Engineer: What surface does the binder cover? The target is a hemerythrin domain-containing protein from Niveibacterium sp., and the design is a 94-residue minibinder.

Target: MKRTAHLRPLSREHHAALRLASHLGQANSPEALEAAVADALALRPELLAHFRFEETVLIPELERFGEGTLVAQLRADHEVLIDFLASAPRMRRHAASFAQLLNEHVRFEERVLFPALEGHWDRNGHPPAWPQHAAGNDQDADMGADDGR

Starting binder: HKSKKDKDEKKFKKEKRSFSHSDWYIFFKLIQKLKVWAKLYKSDGDDDDPSMKRVLKKLRKQLIKVVPKLMPKSDDSRSKRSKKRKKKRRRRKR

This is the structural model for those sequences.
Amino acid sequence: MKRTAHLRPLSREHHAALRLASHLGQANSPEALEAAVADALALRPELLAHFRFEETVLIPELERFGEGTLVAQLRADHEVLIDFLASAPRMRRHAASFAQLLNEHVRFEERVLFPALEGHWDRNGHPPAWPQHAAGNDQDADMGADDGR
Amino acid sequence: HKSKKDKDEKKFKKEKRSFSHSDWYIFFKLIQKLKVWAKLYKSDGDDDDPSMKRVLKKLRKQLIKVVPKLMPKSDDSRSKRSKKRKKKRRRRKR
Repeated sequence: MKRTAHLRPLSREHHAALRLASHLGQANSPEALEAAVADALALRPELLAHFRFEETVLIPELERFGEGTLVAQLRADHEVLIDFLASAPRMRRHAASFAQLLNEHVRFEERVLFPALEGHWDRNGHPPAWPQHAAGNDQDADMGADDGR
Repeated sequence: HKSKKDKDEKKFKKEKRSFSHSDWYIFFKLIQKLKVWAKLYKSDGDDDDPSMKRVLKKLRKQLIKVVPKLMPKSDDSRSKRSKKRKKKRRRRKR
């Protein structure tokens, strides 16, 4: 099933998050670990903006549809991930746990949260206004979701 | 011009209780996340890290929000508060 245009920018950002989770989980040397933590710090502004957009835009929609338990899991995931991103020492000490939690969070959004929103929107219509997400979003509207396999 | 059906359609939204099992699944995922975080907190040995305590408190807050959705209460009376007010008018106090 193709991702609705409203969620496609968030799904694209998930690719970088999954690559980061892979790098963190596969880091088997001190040098690989430091590179993965550096990648996490470089991606941090995008991840924080991603979480902020979801909490300000998607949570009101989920609440409107009575999905309070999905909201609870979304907020819980974000709190843990934000705390990891705020502490390079914690990411270094617990890189495998951070990788697993980040991976599970992306899977939750792609497999549970986004399909629930899409189902509700199919039945009830999309919201009339959709705030812009990060500057890169403007280009997604023109590129067309290319299946470029 | 289809005003006659609008009032009846609102009743069908009440019948969507089939998702209670997914509420239990999310409850258990929140418990699991609490356990993972508690392990990390102990492993760091930093009892004074206020951010880790704050996260633990927020995880419990989300868990508490899910618990009422797991309880089999009389949801048939939708907003108990507003129904209570109307029923109170018919009690013996009047």

Analyst: It covers a mostly helical face. Target Leu70, Ala72, Ala76, Val80 and Phe84 offer nonpolar surface, alongside acidic Asp77, Glu79 and Asp83 and basic Arg75, Arg90 and Arg93. The binder's first two helices lie against it. All structures and outcomes here are computed predictions, plausible but not verified by measurement. Each variant is compared with the template, the best design so far.

Engineer: If we swap in Val55→Met, does the binder hold onto the target any differently?

Analyst: Yes, it is predicted to lose hold. Val55, on the binder's second helix, rests against target Val80 and Asp83. Methionine keeps both and also reaches Glu79, so the contacts alone don't explain the loss. Valine stays.

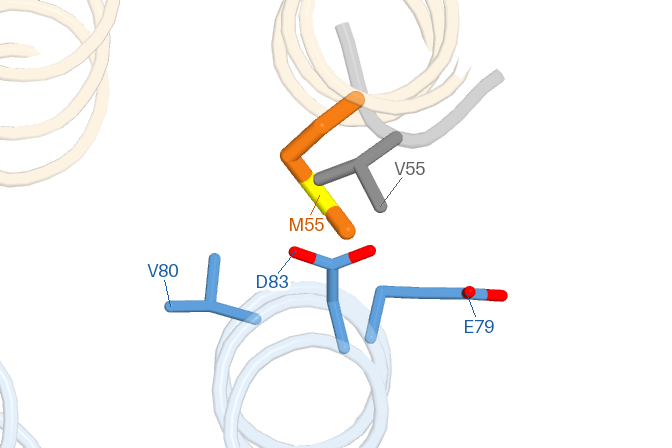
Val55→Met, with the old side chain gray, the new one orange, and target Glu79, Val80 and Asp83 blue. In every panel, a dashed line is a polar contact in that particular model; the discussion ignores those that don't recur across predictions.

Engineer: How does Leu59→Phe compare with the template in affinity?

Analyst: Its predicted affinity falls far short. Leu59, also on the second helix, sits against target Ala76 and Val80, whereas the variant has no reliable bound arrangement. A rigid aromatic ring may be too bulky for that space, and leucine stays.

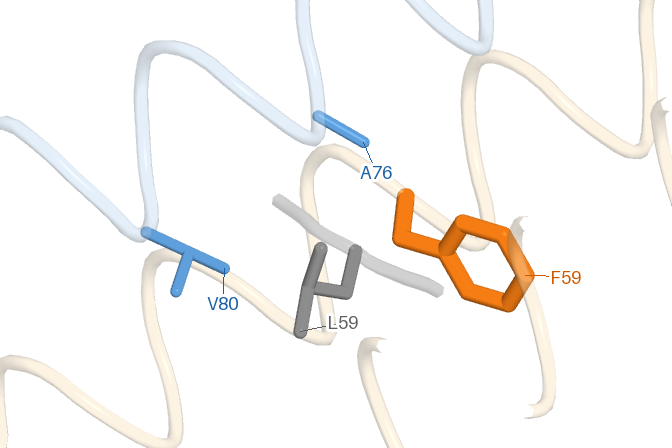
Leu59→Phe beside target Ala76 and Val80.

Engineer: Would Asp23→Tyr with Leu40→Pro strengthen the grip?

Analyst: No, the modelled grip is much weaker, and both are dropped. On the template's first helix, Asp23 hydrogen-bonds to target Thr69, and Leu40 meets target Phe84, His94 and Ser97. The variant cannot be placed with confidence. Proline probably disrupts the helix, but its effect cannot be separated from the tyrosine's.

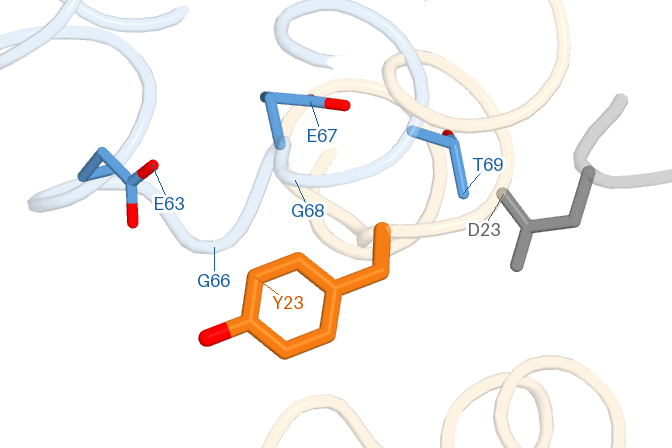
Asp23→Tyr laid onto the template's pose, near target Glu67, Gly68 and Thr69.

Engineer: How would Leu30→Asn change engagement with the target?

Analyst: It greatly weakens predicted engagement. Leu30, on the first helix, only grazes target Ala72, Gln73 and Ala76, yet with asparagine no convincing complex emerges. A polar amide may be costly to bury there, or may destabilize the binder's helix. Leucine is retained.

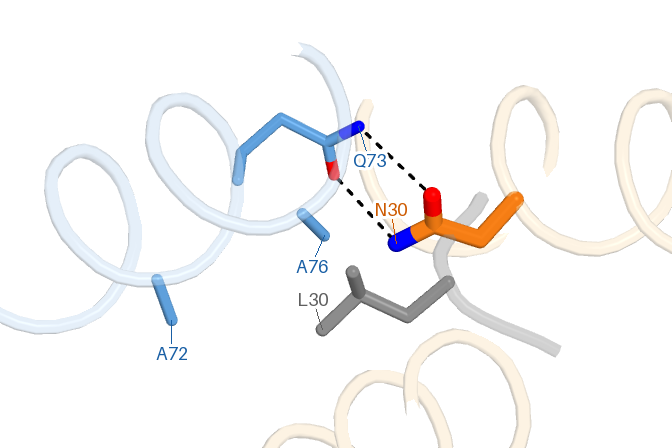
Leu30→Asn beside target Ala72, Gln73 and Ala76.

Engineer: Does the hold change with Lys33→Tyr, Leu40→Phe, Leu59→Val and Gln62→Met together?

Analyst: Yes, the binder is expected to lose much of its hold, so none is kept. Binder Lys33 lies along target Ala76 and Val80 and forms a salt bridge with Asp77, while binder Gln62 meets target Ala72, Arg75 and Ala76. Tyrosine cannot make that bridge, and two interface leucines change shape at the same time. With the variant's placement uncertain, the cause remains open.

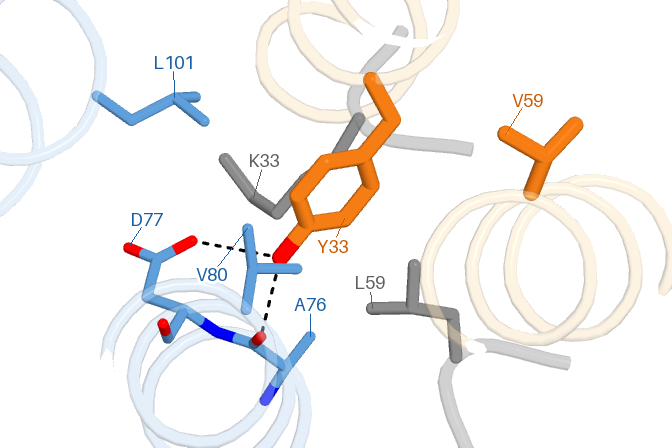
Lys33→Tyr and Leu59→Val with target Ala76, Asp77, Val80 and Leu101.

Engineer: How does a variant with Asp23→Glu, Ile26→Gln, Lys33→Arg and Ser51→Ala compare in affinity?

Analyst: It is computed to fall far below the template, which stands. Binder Ile26 normally covers target Thr69, Leu70 and Gln73, and binder Ser51 hydrogen-bonds to target Asp83. The variant yields no dependable contacts. Although positions 23 and 33 keep their charges, altered reach, a polar residue at 26 or the missing hydroxyl at 51 could each hurt.

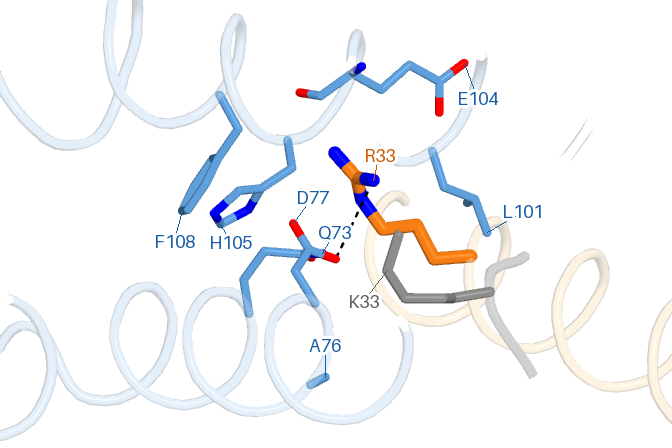
Lys33→Arg among target residues including Asp77, Leu101 and Glu104.

Engineer: Would Leu40→Asn with Asp44→Val tighten the grip?

Analyst: No, the predicted grip weakens sharply, and neither is kept. Binder Asp44 forms salt bridges with target Arg90 and Arg93 and a hydrogen bond with His94. Valine can make none of these, and asparagine at 40 seems a poor partner for target Phe84. Either could explain why the variant finds no clear position on the target.

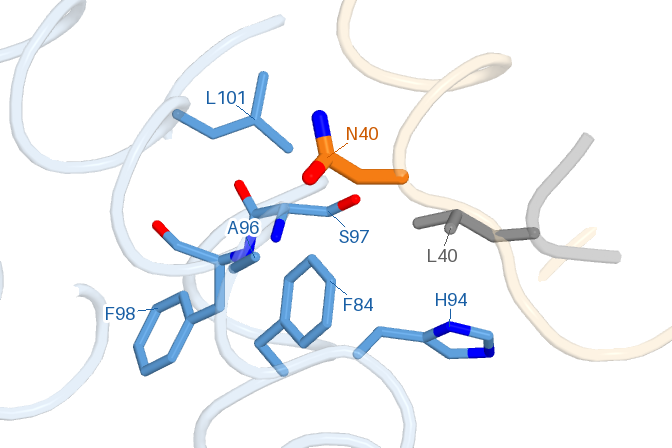
Leu40→Asn laid onto the template's pose, near target Phe84, His94 and Ser97.

Engineer: How would Ser22→Arg change engagement?

Analyst: It strengthens predicted engagement. Ser22, on the first helix, has no lasting contact with the target. Arginine forms a salt bridge with target Glu67 and lies against Leu70 and Val112. Its length apparently lets the charged tip reach the acid while the stem covers nonpolar surface. This variant becomes the template.

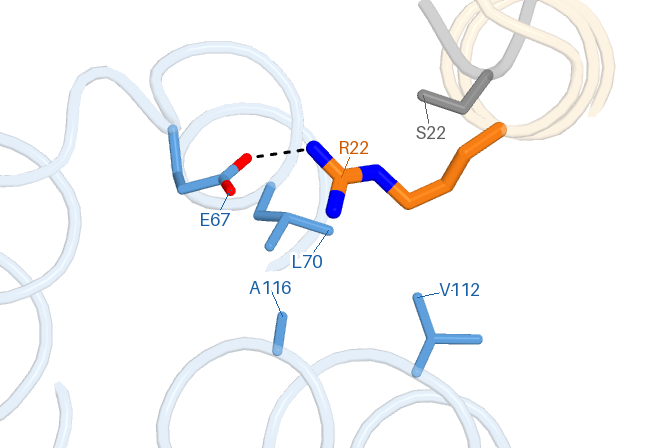
Ser22→Arg with target Glu67, Leu70, Val112 and Ala116.

Engineer: If we swap in Arg85→Lys, does the binder hold on any differently?

Analyst: Not really; the predicted hold is about the same. Position 85 is on the binder's third helix, where neither side chain consistently touches the target, and the charge is preserved. The template keeps arginine.

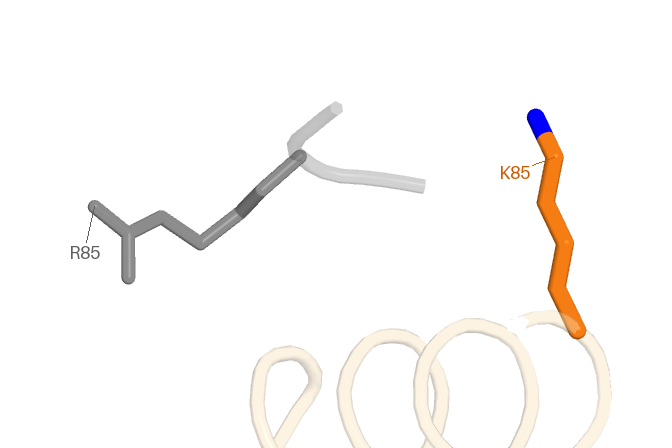
Arg85→Lys, with the old binder laid onto the new pose and no target residue close enough to draw.

Engineer: How does the combination of Arg22→Gln, Asp23→Asn, Ile26→Gln and Lys33→Ala compare in affinity?

Analyst: It falls far short of the template in predicted affinity and is set aside. It removes the charges that pair with target Glu67 and Asp77, alters the partner of target Thr69, and puts a polar group by target Leu70. No trustworthy complex results, perhaps because several attachments along the first helix suffer at once.

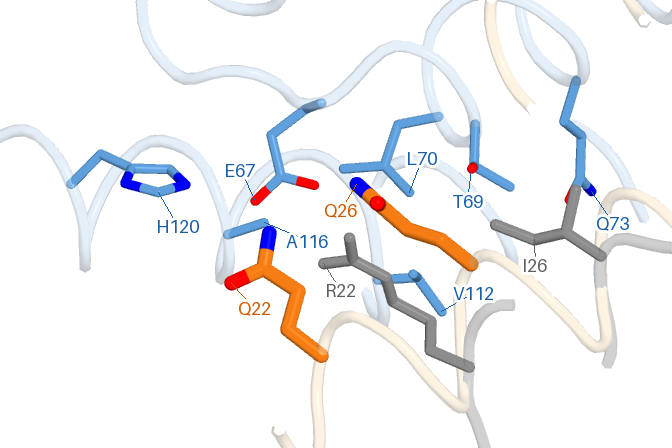
Arg22→Gln and Ile26→Gln laid onto the template's pose, near target Glu67, Thr69, Leu70 and Gln73.

Engineer: Would Phe19→Asp, Leu30→Ile, Ser43→Glu and Lys65→Tyr strengthen the grip?

Analyst: Yes, they strengthen predicted binding, and all four enter the template. Binder Ile30 settles against target Ala72, and binder Glu43 against target His94, where their predecessors only brushed the surface. On the second helix, Lys65 sits near the like charge of target Arg75; tyrosine removes that likely repulsion and rests on target Gly68 and Thr69. Position 19 has no stable contact either way, while binder Lys33 gains one with target Leu101. No single replacement can take the credit.

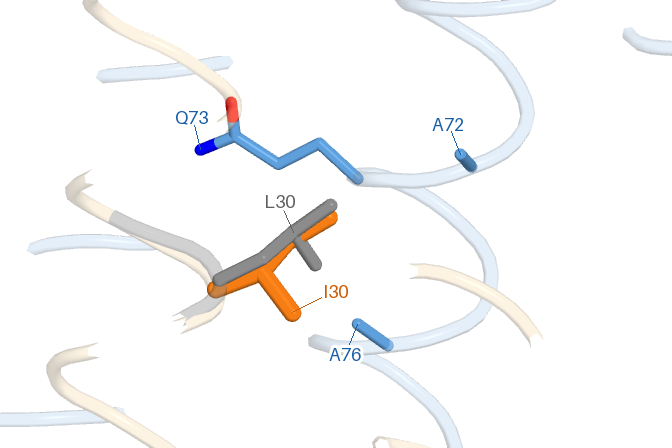
Leu30→Ile beside target Ala72, Gln73 and Ala76.

Engineer: How would Tyr25→Trp, Lys33→Met, Asp44→Asn and Leu59→Phe change engagement?

Analyst: They greatly weaken modelled engagement, so the template stands. Binder Met33 loses the salt bridge to target Asp77, Asn44 only skims target Arg93 and His94, and Phe59 makes no persistent contact. The binder shifts, parting its Asp23 from target Thr69 and its Ile26 from target Leu70. New contacts appear, including binder Trp25 with target Arg111 and Val112 and a bridge from binder Lys29 to Asp77, but they apparently cannot compensate.

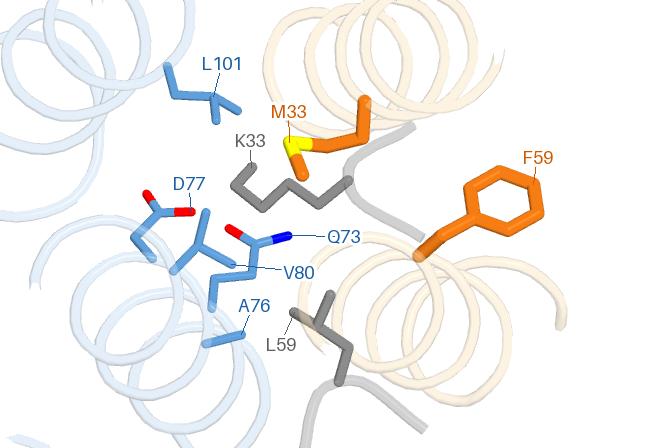
Lys33→Met and Leu59→Phe with target Ala76, Asp77, Val80 and Leu101.

Engineer: With Glu15→Asp, Arg22→Phe, Met52→Gln and Arg54→Lys, is the hold any different?

Analyst: Yes, the predicted hold is far weaker, and none carries forward. Binder Phe22 touches target Leu70 and Val112 but cannot bridge to Glu67, which pairs with binder Arg17 instead. Gln52 hardly reaches target Arg90, where methionine rests in the template. Positions 15 and 54 remain outside the interface. Binder Ile30 gains target Ala76, but binder Asp23, Ile26 and Trp37 each lose some packing, suggesting a broader loosening.

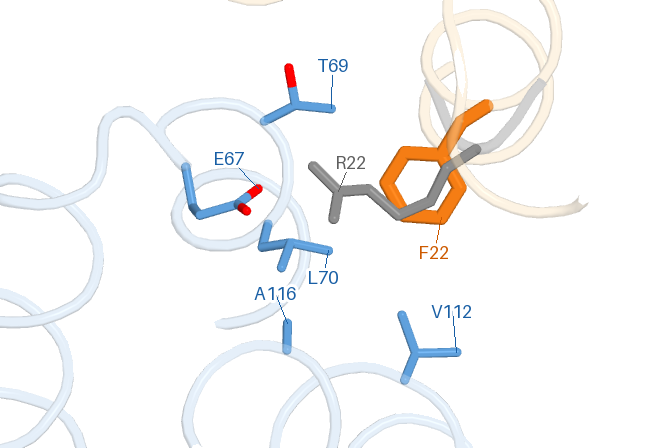
Arg22→Phe near target Glu67, Leu70 and Val112.

Engineer: How does Leu59→Ala compare with the template in affinity?

Analyst: Its expected affinity is far lower, so leucine stays. The binder no longer has a well-defined placement. Alanine probably leaves a gap over target Ala76 and Val80; taken with phenylalanine, this suggests a site sensitive to size in both directions.

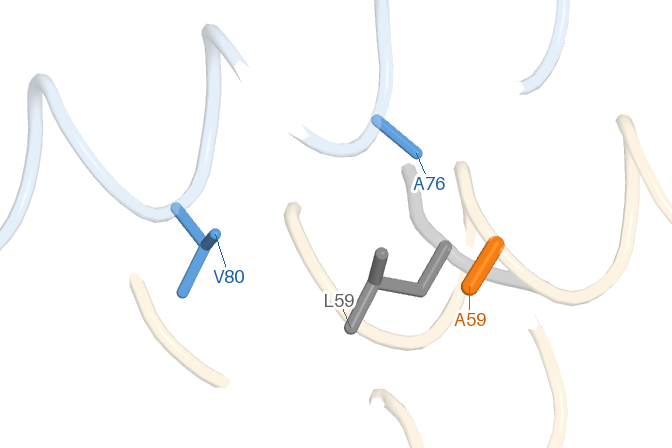
Leu59→Ala beside target Ala76 and Val80.

Engineer: Would His1→Ser with Trp37→Met strengthen the grip?

Analyst: Yes, the predicted grip strengthens, and both are adopted. Position 1, in a loop, makes no regular target contact before or after. On the first helix, Trp37 covers target Val80, Asp83, Phe84 and Arg90, while methionine keeps just the nonpolar pair. Binder Tyr41 now hydrogen-bonds to Asp83 and leans on Arg90, and binder Ile30 gains target Ala76. Binder Lys33, Glu43 and Met52 lose contact with target Leu101, His94 and Arg90, respectively. The slimmer methionine may make room for Tyr41, though it is not assessed alone.

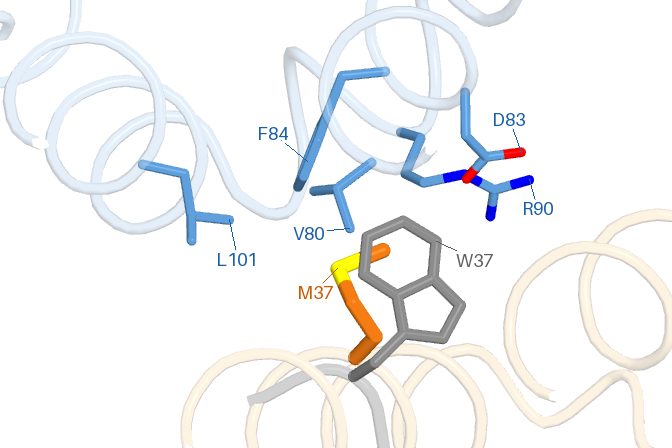
Trp37→Met with target Val80, Asp83, Phe84 and Arg90.

Engineer: Which design is best overall?

Analyst: The one carrying His1→Ser, Phe19→Asp, Ser22→Arg, Leu30→Ile, Trp37→Met, Ser43→Glu and Lys65→Tyr. It is predicted to bind far better than the start, with a confidently modelled interface.

Final binder: SKSKKDKDEKKFKKEKRSDSHRDWYIFFKIIQKLKVMAKLYKEDGDDDDPSMKRVLKKLRKQLIYVVPKLMPKSDDSRSKRSKKRKKKRRRRKR

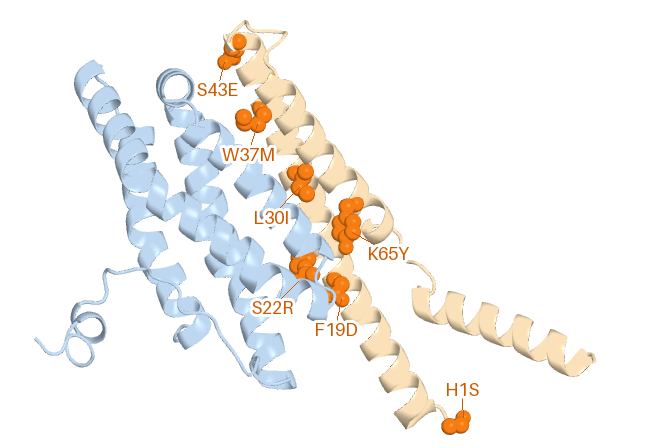
The final complex, with the target pale blue, the binder pale orange and side chains that differ from the start as orange spheres.

Engineer: What does this target want from a binder?

Analyst: The predictions favor two helices laying medium-sized nonpolar side chains over target Leu70, Ala72, Ala76, Val80 and Phe84. Single replacements support binder leucine at 59, valine over methionine at 55, and a nonpolar residue at 30. Support for binder Ile26, Met37 and Leu40 comes from contacts and combined replacements, so it is less direct.

Around that core, they favor complementary charges and hydrogen bonds. The clearest case is binder Arg22 reaching target Glu67. The best design also pairs its Lys33 with target Asp77, its Asp44 with target Arg90 and Arg93, its Asp23 with target Thr69, and its Tyr41 and Ser51 with target Asp83. Its uncharged Tyr65 avoids placing a positive charge near target Arg75.

They disfavor an aromatic or tiny residue at binder position 59 and asparagine at 30. More tentatively, they argue against proline within the first helix and against disturbing binder Lys33 or Asp44, even when new contacts form elsewhere.